# Editing a nanobody against a PqqD family protein

The target is a PqqD family protein from Eubacteriales, possibly a single domain of it.

Target sequence: MEYRVNPNAVYVEVCDEYLLVAVGEARGRLPQLRKLSESGAFIWRELEKGLASESIICAVMQEYEVSCDEAQSGFAAFVSTLMKEGYITESE

Starting nanobody, numbered sequentially along the chain: QVKLEESGGGLVQAGGSLRLSCAASGSIFIFNIIGWFRQAPGKEREFVADIDWFFGDEYYADSVKGRFTIYRDNYKNTVYLQMNSLKPEDTAVYYCNARDRASRKEYWGQGTQVTVSS

Every structure here, and every gain, loss or tie, was computed rather than measured.

## Step 1: Ile30→Arg/Phe55→Tyr

The predicted effect of Ile30→Arg/Phe55→Tyr was negative. In the starting nanobody, Ile30 in CDR1 rested against target Tyr64, while Phe55 in CDR2 lay among target Arg34, Leu36, Phe78, Thr81 and Leu82. The variant could not be placed reliably, but adding a charge and a hydroxyl at largely nonpolar contacts may have been costly. The starting nanobody remained the working design.

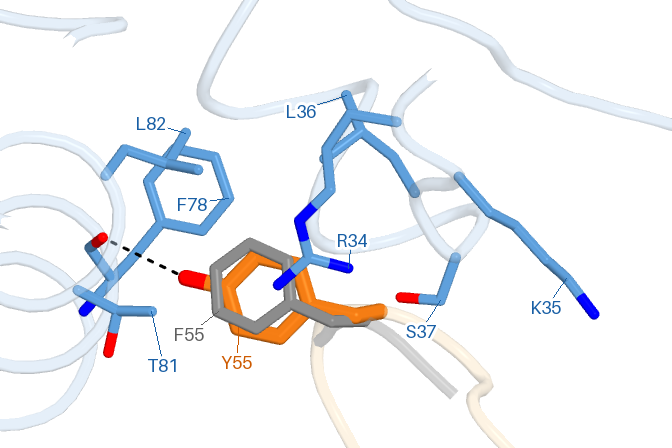
Phe55→Tyr near target Arg34, Leu36 and Phe78, with the old side chain gray, the new one orange and target residues blue. These views use one predicted model apiece and draw its polar contacts as dashes; the text follows the consensus of the predictions, so the two can differ.

## Step 2: Ile30→Val/Phe55→Asn

Ile30→Val/Phe55→Asn had a strongly negative predicted effect and was dropped. Again the binding geometry was uncertain. Valine only trims isoleucine, so I would suspect the small, polar asparagine, which offers little to target Leu36, Phe78 and Leu82.

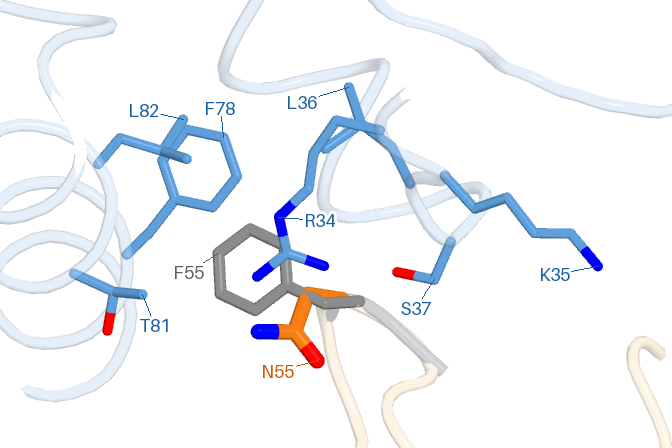
Phe55→Asn laid onto the earlier pose, near target Leu36, Phe78 and Leu82.

## Step 3: Ile30→Gly/Asp100→Asn

With Ile30→Gly/Asp100→Asn, the predicted effect was positive, giving a new working design. The binder shifted: Gly30 only grazed target Glu70 and Ser73, while binder Phe29 took up contact with target Tyr64 and Val60, previously touched by binder Ile30 and Phe31 respectively. In CDR3, Asp100 had hydrogen-bonded to target Ser73, and Asn100 bonded to that residue's backbone. Glycine's flexibility may have let CDR1 settle differently, though either edit could have contributed.

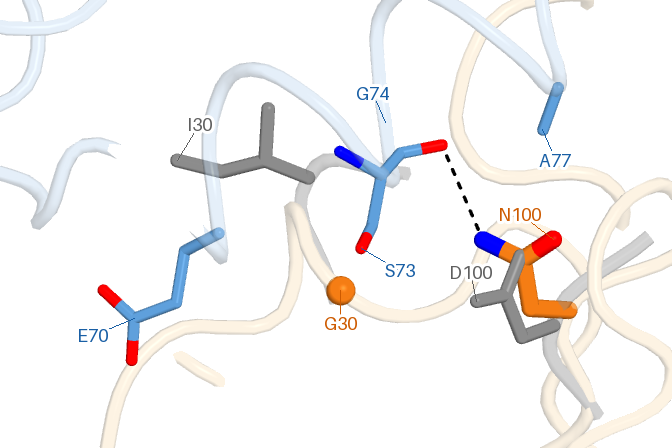
Ile30→Gly/Asp100→Asn near target Glu70 and Ser73, with the old binder laid onto the new pose.

## Step 4: Ser27→Met/Asp57→Ser

Ser27→Met/Asp57→Ser was set aside after a large negative predicted effect. Ser27 in CDR1 had touched target Val66 and Glu70, with a backbone hydrogen bond to the latter; methionine merely brushed Glu70. In CDR2, neutral Ser57 could not replace Asp57's salt bridge to target Arg34. Both losses plausibly mattered.

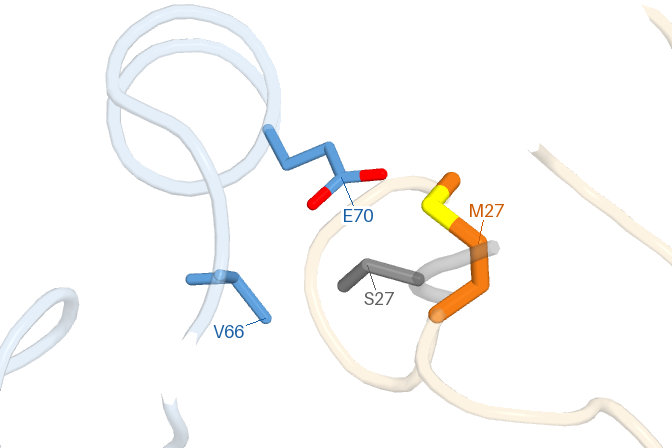
Ser27→Met beside target Val66 and Glu70.

## Step 5: Phe29→Met/Phe55→Asn

The predicted effect was also strongly negative for Phe29→Met/Phe55→Asn, and neither edit was kept. Phe29 had sat against target Ser39, Val60, Tyr64 and Glu70. No dependable pose emerged, but removing aromatic rings from two hydrophobic patches probably left too little to anchor the binder.

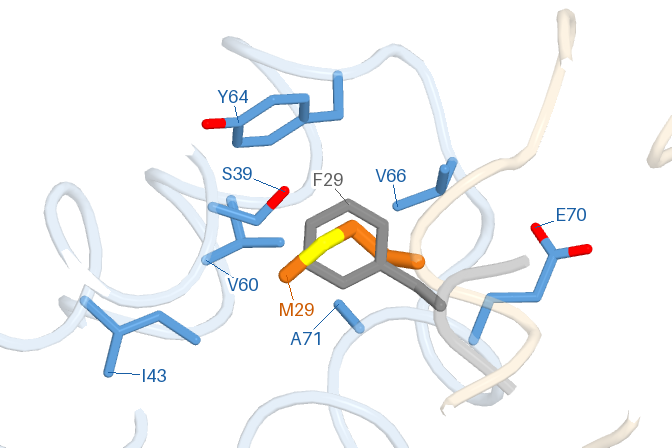
Phe29→Met among target Val60, Tyr64 and Glu70.

## Step 6: Trp53→Leu/Ala102→Val

Trp53→Leu/Ala102→Val produced a positive predicted effect and joined the working design. Position 53 in CDR2 kept its backbone hydrogen bond to target Ser37, which evidently did not require tryptophan. Val102 in CDR3 met target Ala76 and Ala77 as alanine had, perhaps covering that helical surface better. Binder Phe29 also gained packing against target Ala71 and Gly74, although CDR1 lost its backbone bonds to Glu70 and Gly74, so the source of the gain was unclear.

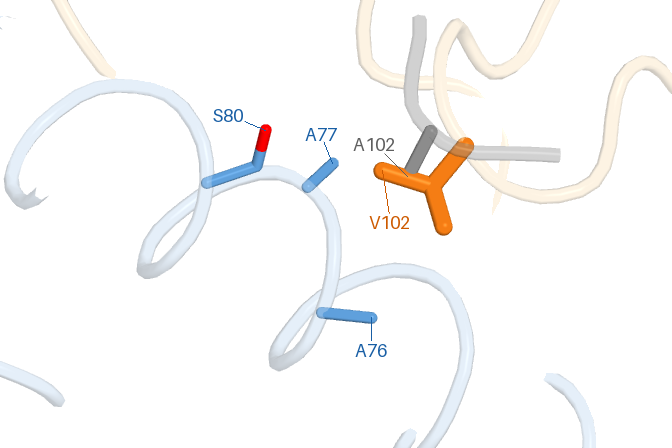
Ala102→Val beside target Ala76, Ala77 and Ser80.

## Step 7: Phe29→Ile/Phe54→Ile

Phe29→Ile/Phe54→Ile came out strongly negative in the prediction and was discarded. Phe54 in CDR2 had nestled against target Ser39, Gly40, Ile43, Gly74 and Phe78 while its backbone bonded to Ser37. The variant's placement was unresolved. Glycines leave room on a helix for a flat ring, and branched isoleucine may fit there poorly, besides covering less of Phe29's patch.

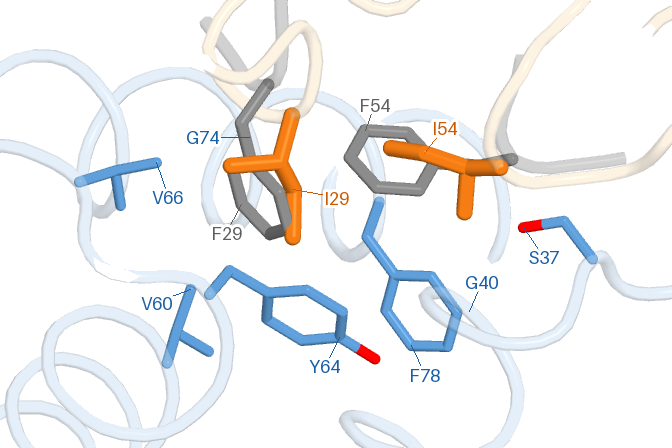
Phe29→Ile/Phe54→Ile near target Gly40, Val60, Tyr64 and Phe78.

## Step 8: Gly56→Glu/Arg101→Thr

For Gly56→Glu/Arg101→Thr, the predicted effect was positive, and both edits entered the working design. Gly56 in CDR2 had made no consistent contact, whereas glutamate formed a salt bridge with target Lys35 and leaned on Ser37. Arg101 in CDR3 had sat near the similarly charged target Lys84; threonine made no lasting contact. Added attraction and relieved repulsion could both have helped.

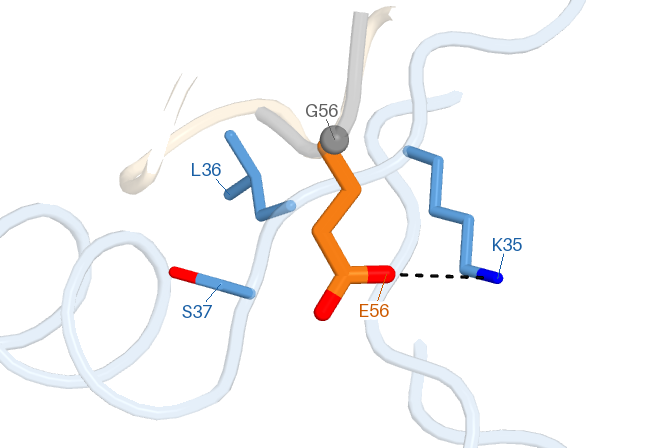
Gly56→Glu beside target Lys35, Leu36 and Ser37.

## Step 9: Leu53→Arg/Phe55→Ala

A negative predicted effect ruled out Leu53→Arg/Phe55→Ala. Arg53 preserved the backbone bond to target Ser37, but Ala55 traded the ring's broad packing for a backbone bond to target Arg34. Binder Glu56 also lost its salt bridge to Lys35. New contacts, including a hydrogen bond from binder Ser27 to target Glu70, apparently did not compensate.

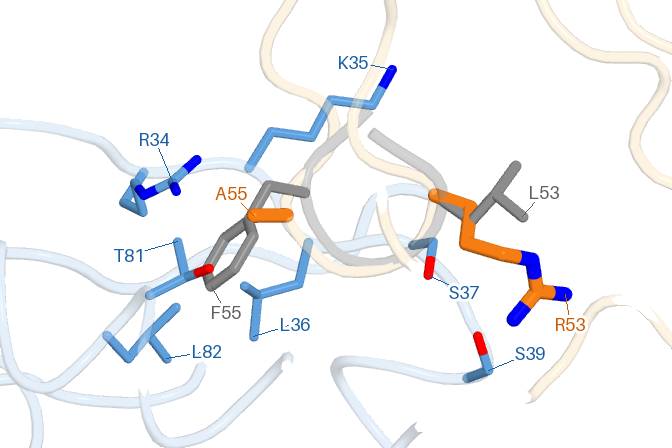
Leu53→Arg/Phe55→Ala near target Arg34, Leu36 and Ser37.

## Step 10: Asn32→Asp/Asp57→Met

Asn32→Asp/Asp57→Met had a negative predicted effect, leaving the working design unchanged. Position 32 in CDR1 still touched target Ala77, now placing a charge against a methyl group. Met57 hardly reached target Arg34, and the Glu56 bridge to Lys35 disappeared too. Losing both CDR2 salt bridges was a likely cost.

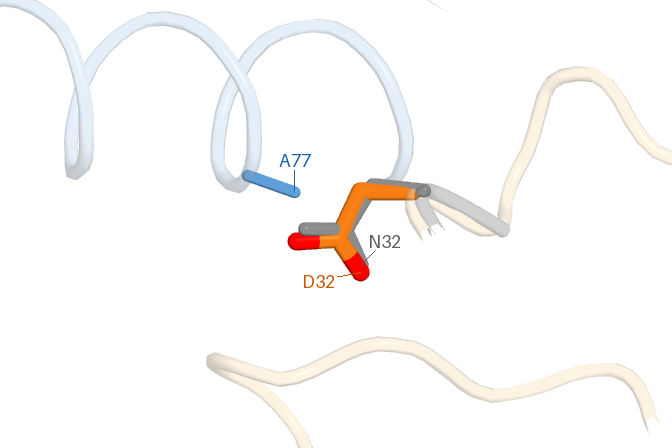
Asn32→Asp beside target Ala77.

## Step 11: Val102→Ile/Arg104→Gly

The predicted effect of Val102→Ile/Arg104→Gly was essentially neutral, so the working design stood. Ile102 kept target Ala77 and exchanged Ala76 for Ser80, seemingly an even trade. Neither residue at CDR3 position 104 engaged the target consistently.

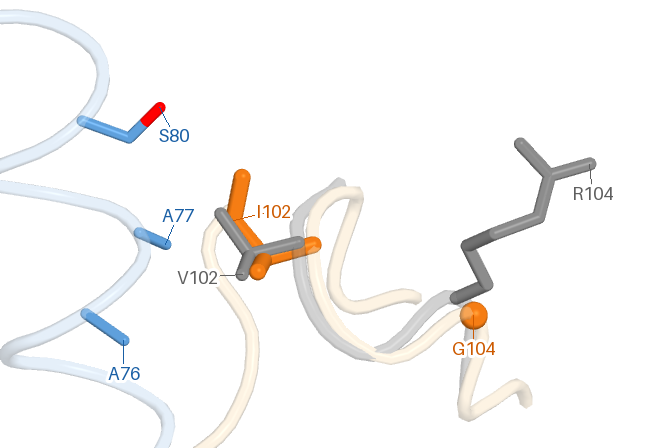
Val102→Ile/Arg104→Gly, with target Ala76, Ala77 and Ser80.

## Step 12: Phe55→Glu/Val102→Leu

Phe55→Glu/Val102→Leu gave a negative predicted effect and was not adopted. Glutamate might seem a natural partner for target Arg34, but it only lay against Arg34 and Thr81, without a salt bridge, and abandoned Leu36, Phe78 and Leu82. That seemed more consequential than Leu102 swapping target Ala77 for Ser80.

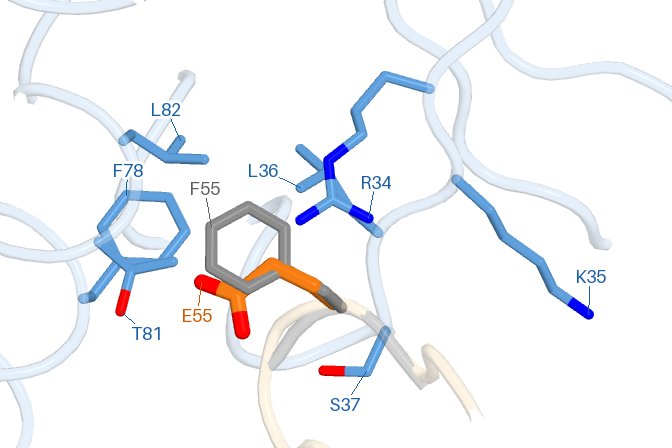
Phe55→Glu among target Arg34, Leu36, Phe78 and Thr81.

## Step 13: Phe29→Ile/Phe54→Met

With Phe29→Ile/Phe54→Met came a large negative predicted effect, and both phenylalanines stayed. Ile29 retained target Tyr64 but left Val60, Ala71 and Gly74 for Val66 and Glu70. Met54 kept all of Phe54's partners, though a flexible chain may fill that space less snugly than a ring.

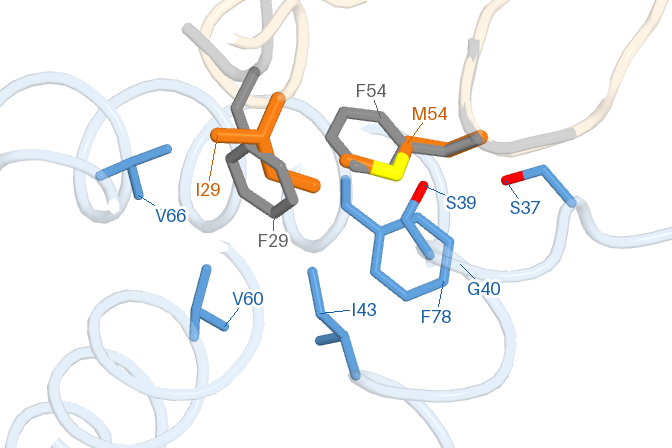
Phe29→Ile/Phe54→Met near target Gly40, Ile43, Val60 and Phe78.

## Step 14: Asn32→Tyr/Phe55→Leu

Asn32→Tyr/Phe55→Leu was rejected, its predicted effect being strongly negative. Tyr32 still touched only target Ala77, and Leu55 kept the ring's partners except Leu36. Binder Asn100 remained bonded to target Ser73, though no longer to its backbone. These modest changes did not explain so large a drop.

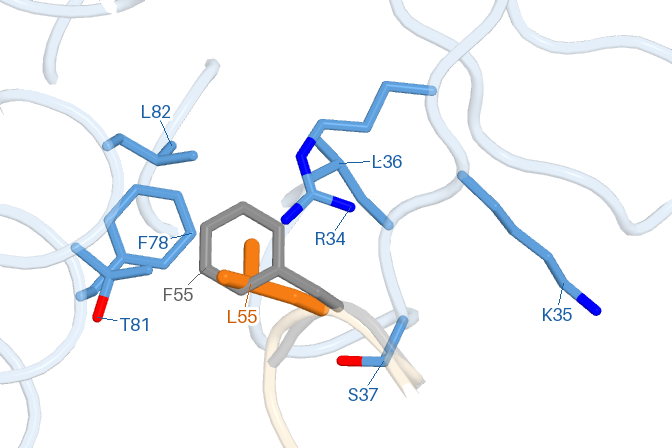
Phe55→Leu among target Leu36, Phe78 and Leu82.

## Step 15: Phe55→Trp/Asp57→Asn

The prediction for Phe55→Trp/Asp57→Asn was strongly negative, so neither edit survived. Tryptophan retained phenylalanine's partners and also reached target Leu20 and Tyr87, and new backbone bonds appeared elsewhere. However, uncharged Asn57 scarcely met target Arg34, and binder Glu56 lost its bridge to Lys35. The lost charge pairs, or crowding by the larger ring, may have outweighed the extra contact.

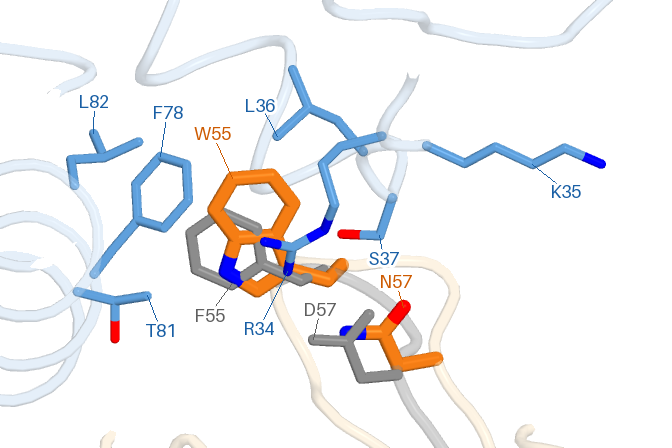
Phe55→Trp/Asp57→Asn near target Arg34, Lys35 and Phe78.

## Step 16: Gly30→Lys/Phe54→Met

Gly30→Lys/Phe54→Met had a large negative predicted effect and was left out. Where glycine had only skimmed the target, Lys30 pressed against Glu70 and made a backbone bond to Ser73. Binder Phe29 lost target Ala71 while gaining Ser39, Val66 and a backbone bond to Gly74. Met54 again kept its partners, so the contacts gave no clear explanation, although both Met54 variants fared poorly.

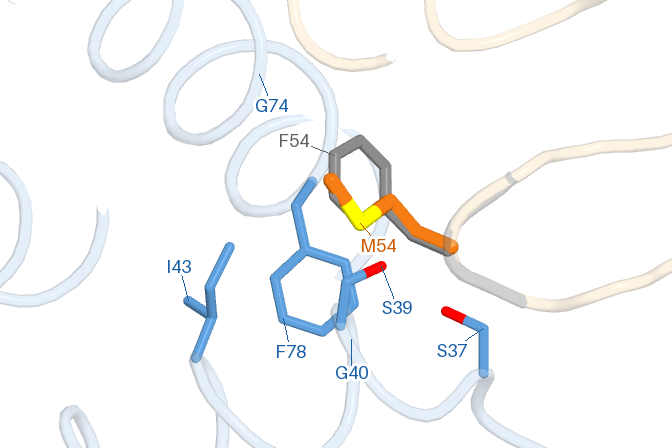
Phe54→Met among target Ser39, Gly40, Ile43, Gly74 and Phe78.

## The resulting design

The best design overall came from step 8 and carried Ile30→Gly/Trp53→Leu/Gly56→Glu/Asp100→Asn/Arg101→Thr/Ala102→Val. Its predicted effect relative to the start was strongly positive, and its interface was modelled with confidence.

Final sequence: QVKLEESGGGLVQAGGSLRLSCAASGSIFGFNIIGWFRQAPGKEREFVADIDLFFEDEYYADSVKGRFTIYRDNYKNTVYLQMNSLKPEDTAVYYCNARNTVSRKEYWGQGTQVTVSS

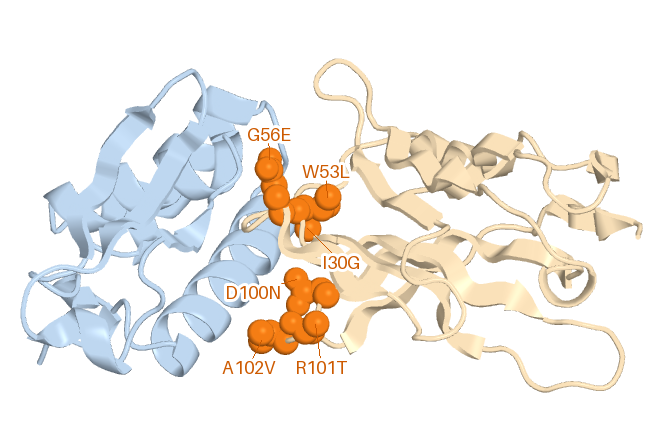
The whole final complex, with the target pale blue, the binder pale orange and side chains differing from the start as orange spheres.

## What this target wants from a binder

The predictions favored three phenylalanines on the binder: Phe29 against target Val60, Tyr64, Ala71 and Gly74; Phe54 against Gly40, Ile43 and Phe78; and Phe55 against Leu36, Phe78 and Leu82. Every variant replacing one did worse, although edits always came in pairs, so no single position's contribution was isolated.

Beside those rings, the predictions favored acidic binder residues at 56 and 57, facing target Lys35 and Arg34, and backbone bonds from 53 and 54 to target Ser37. Glycine suited binder position 30. In CDR3, the favored pattern was Asn100 bonding to target Ser73, an uncharged residue at 101 near Lys84, and valine or isoleucine at 102 over Ala77.

The predictions argued against shrinking the rings, making them polar or neutralizing Asp57. Extra contacts alone, as with Trp55 or Lys30, did not ensure a better predicted binder.